Redesigning a minibinder against an HSP20 family protein

The binder covers an exposed strand of an HSP20 family protein from Thermoactinomycetaceae, along with neighboring loops and part of a helix. This surface mixes aromatic side chains with lysines and arginines. All structures here are predictions, and every outcome is inferred from them rather than measured.

Target sequence: MKTEDFSRWQQLAKQFLGDEFFQDIVGSQGSKASSAYPAVDVYQGKNEVIVLVNLPGVEEFRQVDIKVEGDQLTISGNIAESYGDHEVIISERKQGPFSKTVSLGAPVARKYKHARYRRGVLELRYPKL

Starting binder, 66 residues: GIKVTAEITFDSDGWIELEILRKDDNGDQDIEAYMVDKNDEEDLLELEEAIEEAESEGAEFYYKIQ

Backbone model:
């Protein structure tokens, strides 16, 4: 795929399919941040599934969108940069929108029973169906 | 010390949401949330325990209906 053709496709996809679709495509093909961002662990117990997400930089739960469909969990959001009037010299941290879908191994309720964000780690507890 | 705030939201669909923000003197944050169906007695007891813990920690409580 030529760079020019890929850039045009990305622009059209973003325009017609939205930022979430564009983010999924770019993330799988090597985004500016880690290709596996955010890192996720899933633990399945008898009655619940626990999801751990390494997600530094969150100040409010509302910054993170979490959707469950059956046994699939999608985590998305946006990490905003606050130094817009400064020149970027090096940028290695994940910045901007992100989205990741993981399999939980079992169907779960659409709403978590409990969530906790502490020290950059998001913990979600979902009852199993 | 630790500064604690708690927001309880009553949703018209019968869900009760509790969000607790704990912030210590170092600026470290601990954000916790519960989602409870008003008809689930076991989860309501757990929610009540979480509210009591926040109260014992000196939480400022805020209430919202949506």
């Amino acid at each position: 795929m030529k760079t020019e053709d890929f850039s045009r496709w990305q622009q059209l996809a973003k325009q017609f399919l939205g930022d979430e679709f564009f983010q999924d495509i770019v993330g799988s093909q090597g985004s500016k941040a880690s290709s596996a961002y955010p890192a996720v662990d899933v633990y399945q117990g008898k009655n619940e599934v626990i999801v751990l997400v390494n997600l530094p930089g969150v100040e409010e739960f509302r910054q993170v969108d979490i959707k469950v469909e059956g046994d699939q969990l999608t985590i998305s959001g946006n990490i905003a940069e606050s130094y817009g009037d400064h020149e970027v010299i090096i940028s290695e941290r994940k910045q901007g929108p992100f989205s990741k879908t993981v399999s939980l191994g079992a169907p779960v309720a659409r709403k978590y029973k409990h969530a906790r964000y502490r020290r950059g780690v998001l913990e979600l507890r979902y009852p199993k169906l | 010390g630790i500064k604690v705030t708690a927001e309880i939201t009553f949703d018209s669909d019968g869900w009760i949401e509790l969000e607790i923000l704990r912030k210590d003197d170092n600026g470290d944050q601990d954000i916790e949330a519960y989602m409870v169906d008003k008809n689930d007695e076991e989860d309501l007891l757990e929610l009540e325990e979480a509210i009591e813990e926040a109260e014992s920690e000196g939480a400022e409580f805020y209430y919202k209906i949506q």

The binder's third strand pairs with the target strand, its I31, A33 and M35 forming backbone hydrogen bonds with target Y117, A115 and K113, respectively. Each step makes replacements in the working design, the best binder so far, and is compared with it.

1. A33V and Y34F together rank better and enter the working design. On the third strand, valine keeps alanine's contact with target F61 and also reaches Y112, while phenylalanine lies against target H114 as tyrosine did. Fuller packing against the aromatic rings plausibly helps, though neither replacement is tested alone.

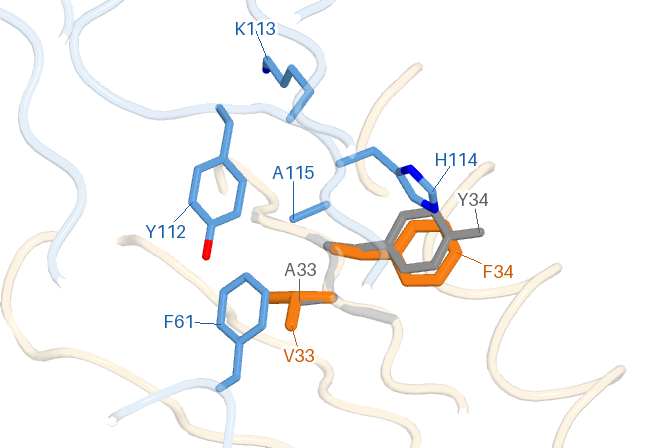
A33V and Y34F beside target F61, Y112 and H114, with old side chains gray, new ones orange and target residues blue. Here and below, any dashes link polar atoms that lie close in one sampled model; some don't hold up in repeat predictions, and the text doesn't count them.

2. W15Y, E32L and V33A rank far worse and are dropped. On the second strand, tyrosine preserves tryptophan's contact with target K111. Leucine, however, loses glutamate's hydrogen bond to target H114, and alanine no longer reaches target Y112. Either loss could contribute.

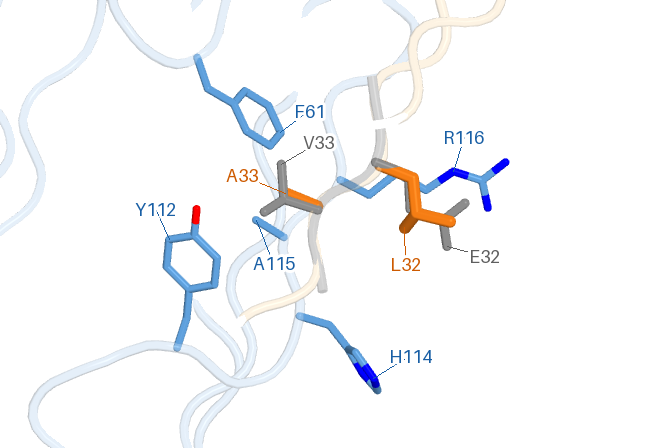
V33A and E32L with target F61, Y112, H114 and R116.

3. E17R is predicted to be tolerated, with no real change in rank, and is not kept. This second-strand glutamate has no steady target contact, and arginine only grazes target F61, probably too lightly to matter.

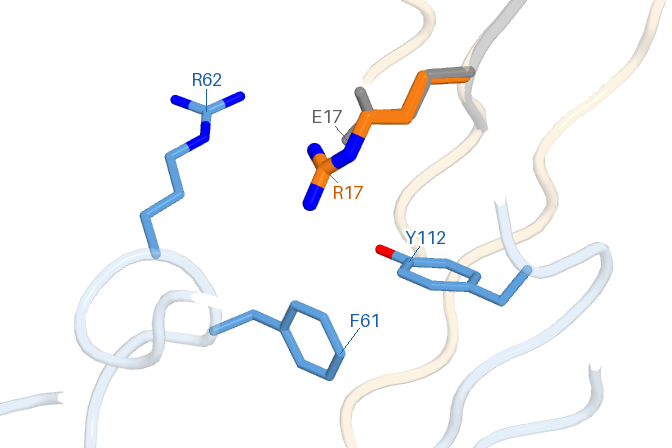
E17R with target F61, R62 and Y112.

4. With E7H, the ranking stays about the same, so the working design stands. Neither side chain at this first-strand position holds a contact with the target, which fits the lack of effect.

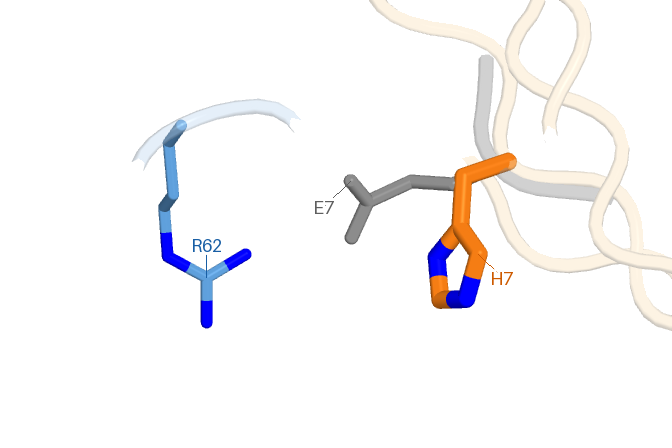
E7H shown with target R62.

5. Q29I is predicted to be advantageous and is carried forward. Early in the third strand, glutamine hydrogen bonds to the backbone of target E59; isoleucine instead rests against target E59 and Y117, while binder I31 gives up its packing with Y117. Nonpolar contact beside this ring appears more valuable than a hydrogen bond from a flexible side chain.

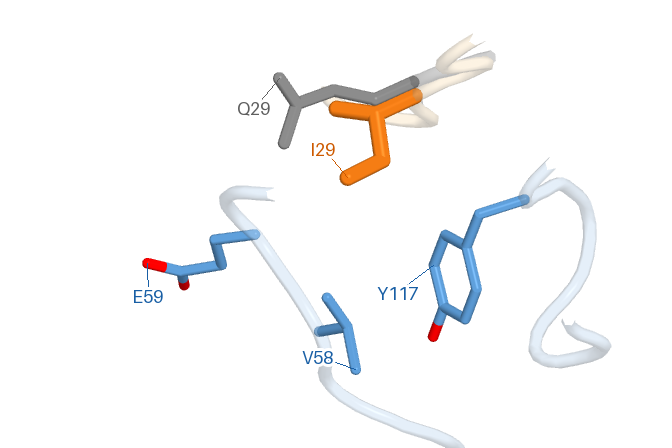
Q29I with target V58, E59 and Y117.

6. The pair D30W and V33E ranks far lower and is discarded. Tryptophan retains contact with target R118 but cannot make aspartate's salt bridge to R116. Glutamate gains a hydrogen bond to target Y112, yet puts a charge against the rings that valine covered. Both the lost bridge and a partly buried charge are plausible costs.

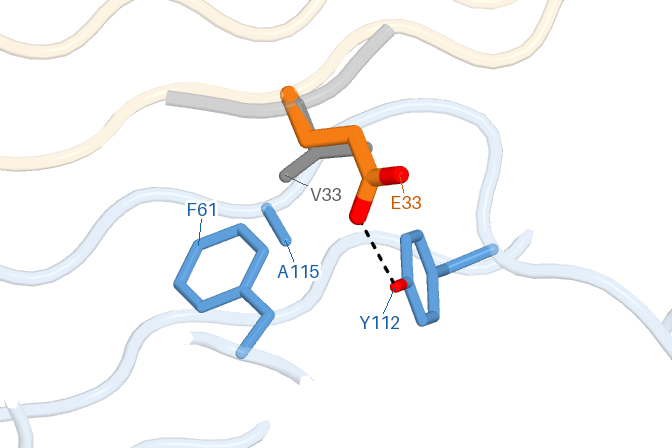
V33E beside target F61, Y112 and A115.

7. R22Y ranks worse, and arginine stays. On the second strand, R22 sits close to the like-charged target R116, whereas tyrosine has no steady target contact. Removing a repulsion ought to help, so these contacts do not explain the result.

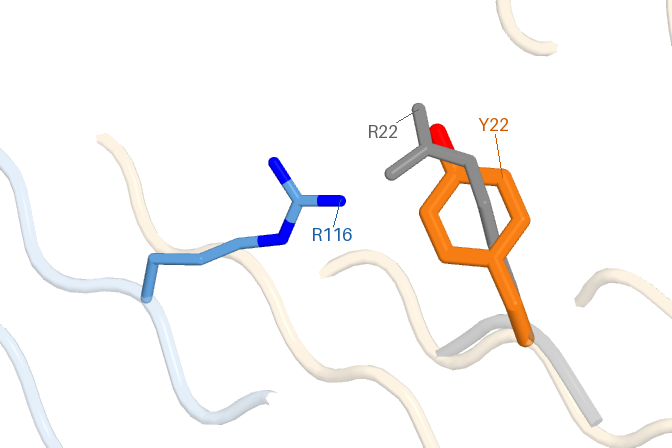
R22Y shown with target R116.

8. E17R, tried now on the design carrying I29, again ranks about level and is left out. Where glutamate makes no lasting contact, arginine just brushes target F61 and Y112, apparently adding little.

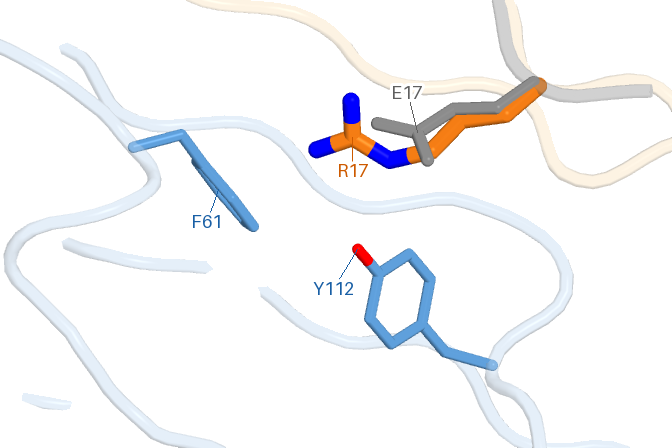
E17R near target F61 and Y112.

9. D13Y with E32N is predicted to be tolerated, leaving the rank similar and the working design unchanged. In a binder loop, tyrosine loses aspartate's faint contact with target K111. Asparagine gives up the salt bridge that E32 makes to target R116 in the working design but keeps the hydrogen bond to H114, suggesting that this bridge is dispensable.

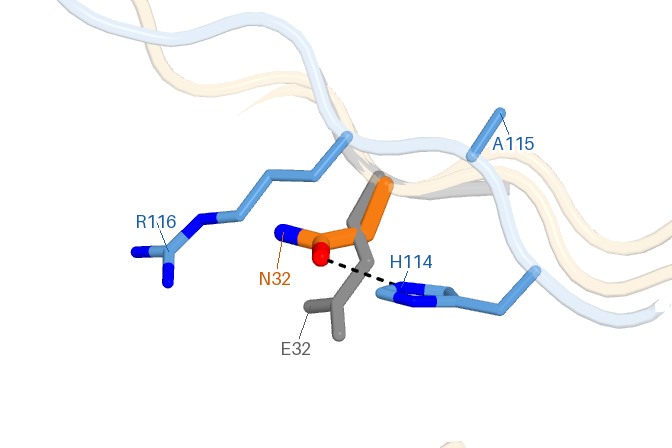
E32N with target H114, A115 and R116.

10. T5I, E17R and L21D rank higher, and all three join the working design. Positions 5 and 21, on the binder's first and second strands, have no steady target contact before or after, and R17 only skims target F61 and Y112. Because E17R alone changed little, the gain probably involves the other replacements or the combination, but the contacts do not reveal how.

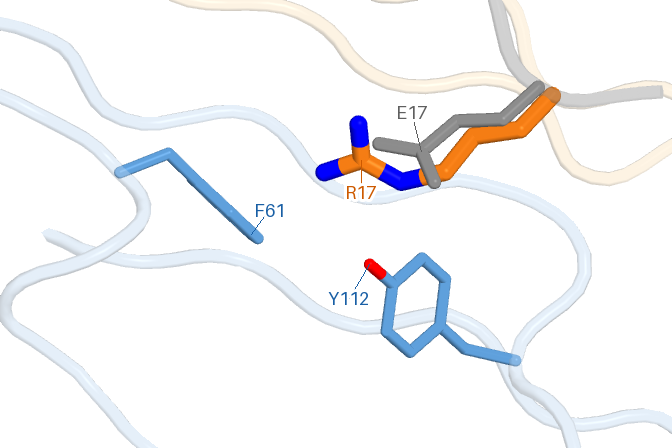
E17R alongside target F61 and Y112.

11. E32R and E46V leave the ranking essentially unchanged and are not adopted. Arginine trades the salt bridge with target R116 for a close like charge, yet still hydrogen bonds to target H114. In the binder's helix, valine loses a marginal contact with target K113. Position 32 seems to depend more on hydrogen bonding than on charge.

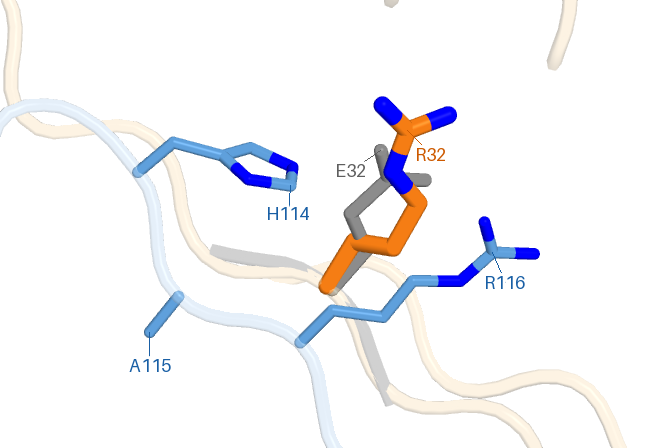
E32R beside target H114, A115 and R116.

12. D30R plus I31F is predicted to be damaging and is set aside. Phenylalanine keeps isoleucine's contacts with target E60 and F61 and adds packing against V58 and Y117. Arginine still touches target R118 but loses the salt bridge to R116. A positive charge among the target's arginines may outweigh the extra packing, or the larger ring may itself fit poorly.

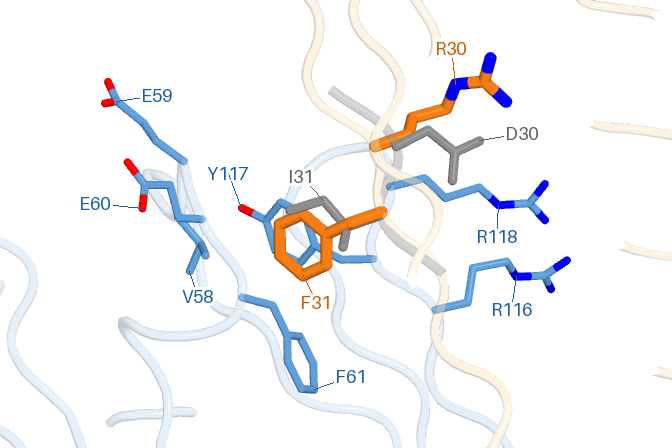
I31F and D30R with target V58, E60, F61, R116, Y117 and R118.

13. Combining E19T with E32S ranks far worse, so neither is kept. On the second strand, threonine loses only a glancing contact with target F61. Serine scarcely reaches target A115 and R116, and both the salt bridge and the hydrogen bond to H114 disappear. It is the likelier cause, being polar but perhaps too short to span the gap.

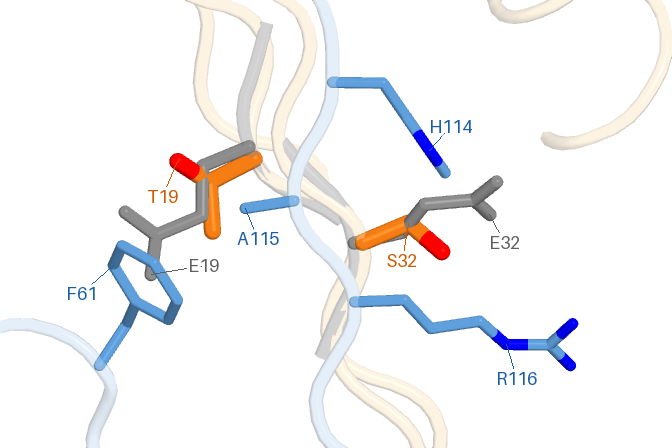
E32S and E19T with target F61, H114 and R116.

14. I31N and D43E are predicted to be strongly damaging and are rejected. Asparagine keeps the backbone bond to target Y117 but loses contact with E60 and sets a polar amide against F61. In the binder's helix, glutamate fails to reproduce aspartate's salt bridge to target K113 despite having the same charge. A new bridge from binder E19 to target R62 evidently does not compensate.

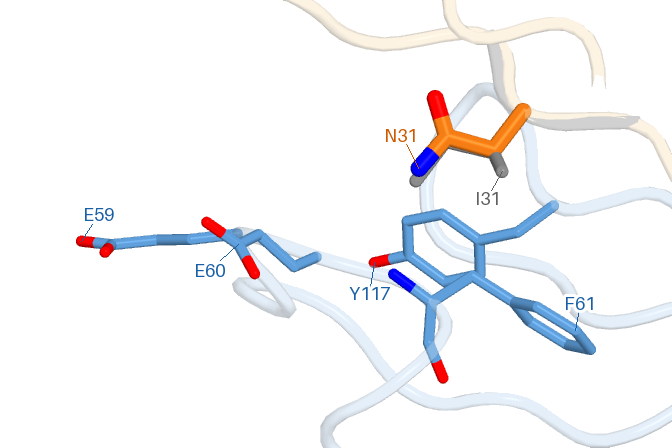
I31N with target E60, F61 and Y117.

15. W15Q, V33W and M35E rank far lower and go no further. Glutamine loses the contact with target K111, while glutamate exchanges methionine's packing against target K111 and Y112 for a salt bridge to K111. Tryptophan at binder position 33 touches more of the target than valine, extending to R116 and Y117. Crowding there, or lost nonpolar cover around K111, could account for the fall.

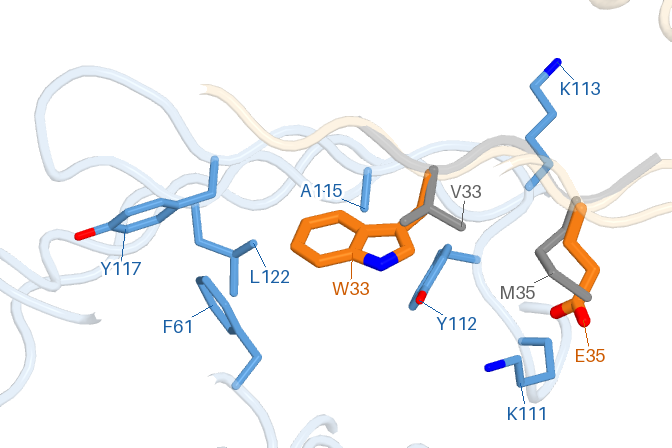
V33W and M35E with target F61, K111, Y112 and Y117, the old binder overlaid on the new pose.

16. V33Y on its own ranks far worse, and valine remains. Tyrosine lies against target Y112 and A115 but loses F61, and the binder shifts, with its I31 leaving target E60. This single replacement suggests that the site cannot comfortably hold a large ring.

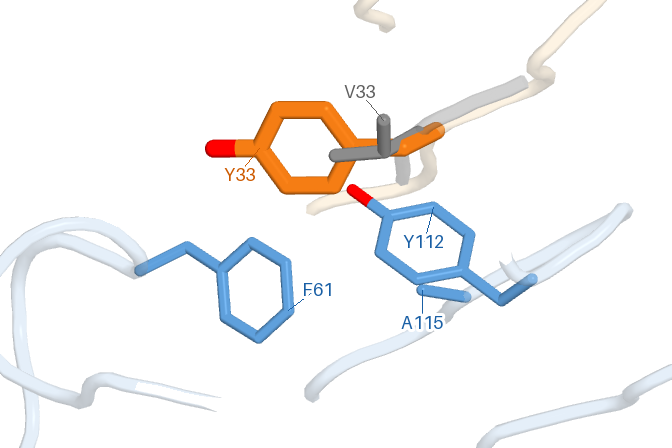
V33Y beside target F61, Y112 and A115.

17. Together, E19R, I31T and M35F are predicted to be severely damaging and are dropped. Arginine brings a like charge near target R62, and threonine keeps contact with target F61 but loses E60. Phenylalanine preserves methionine's contacts, although binder W15 leaves target K111 and binder D43 loses its bridge to target K113. These possible costs cannot be separated.

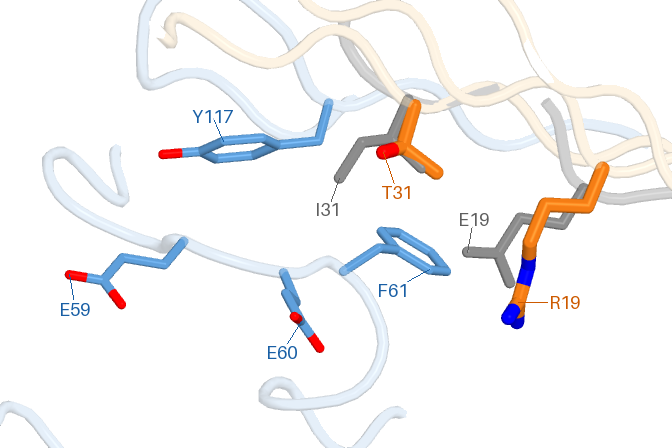
I31T and E19R with target E60, F61 and Y117.

18. V33Q and M35W rank lower and are not retained. Glutamine still touches target F61 but replaces valine's packing against Y112 with a hydrogen bond. Tryptophan covers target K111 and Y112 as methionine did. A polar group in the aromatic patch is a reasonable suspect, though tryptophan's bulk may also count.

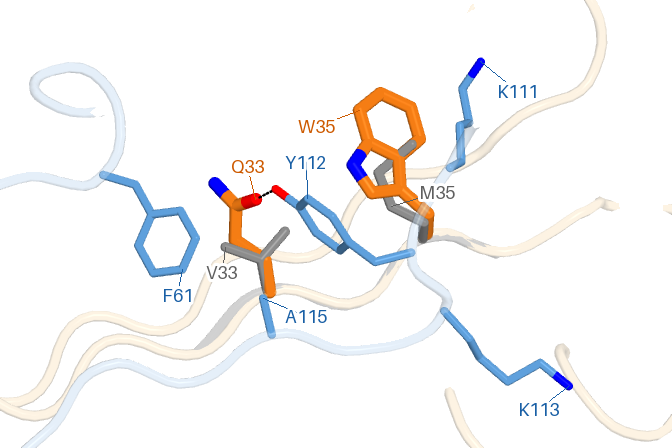
V33Q and M35W with target F61, K111 and Y112.

19. E32Q is predicted to be tolerated, ranking about the same, and glutamate stays. Glutamine loses the salt bridge to target R116 while still resting against it and hydrogen bonding to target H114. Made alone, this replacement is the clearest sign that the negative charge is optional here.

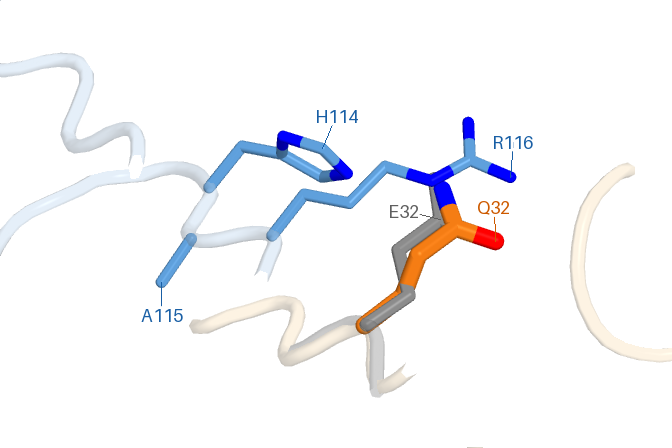
E32Q with target H114, A115 and R116.

The best design overall is the one from step 10, carrying T5I, E17R, L21D, Q29I, A33V and Y34F. It ranks far better than the starting binder, and its interface is predicted with confidence.

Final sequence: GIKVIAEITFDSDGWIRLEIDRKDDNGDIDIEVFMVDKNDEEDLLELEEAIEEAESEGAEFYYKIQ

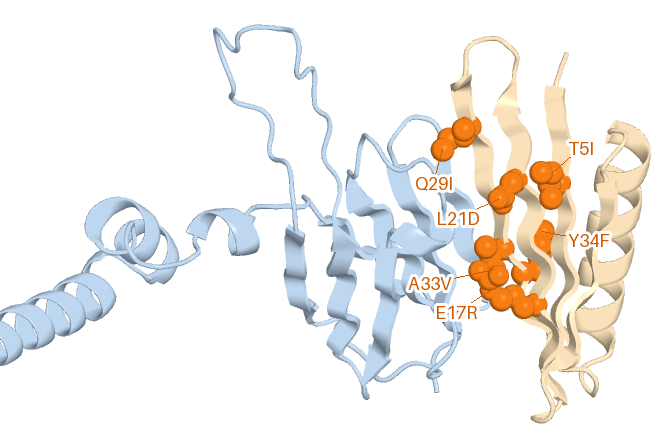
The final complex, with the target pale blue, the binder pale orange and side chains that differ from the start as orange spheres.

The predictions favor a binder strand that pairs its backbone with target K113, A115 and Y117 and presents a nonpolar face. On that face, binder I29 meets target E59 and Y117, I31 meets E60 and F61, V33 meets F61 and Y112, and M35 meets K111 and Y112, with binder W15 also covering K111. Moderate size seems to suit position 33, where every design with a smaller, aromatic or polar residue ranks below its valine counterpart, although only tyrosine is tested alone.

Among polar contacts, the predictions favor a side chain at binder position 32 that can hydrogen bond to target H114, whatever its charge. They also favor keeping binder D30 and D43 opposite target R116 and K113, on evidence from combined replacements, and binder R22, for reasons the contacts leave open. They argue against polar residues at binder positions 31 and 33, large rings at 33, and side chains at 32 that lose hold of target H114.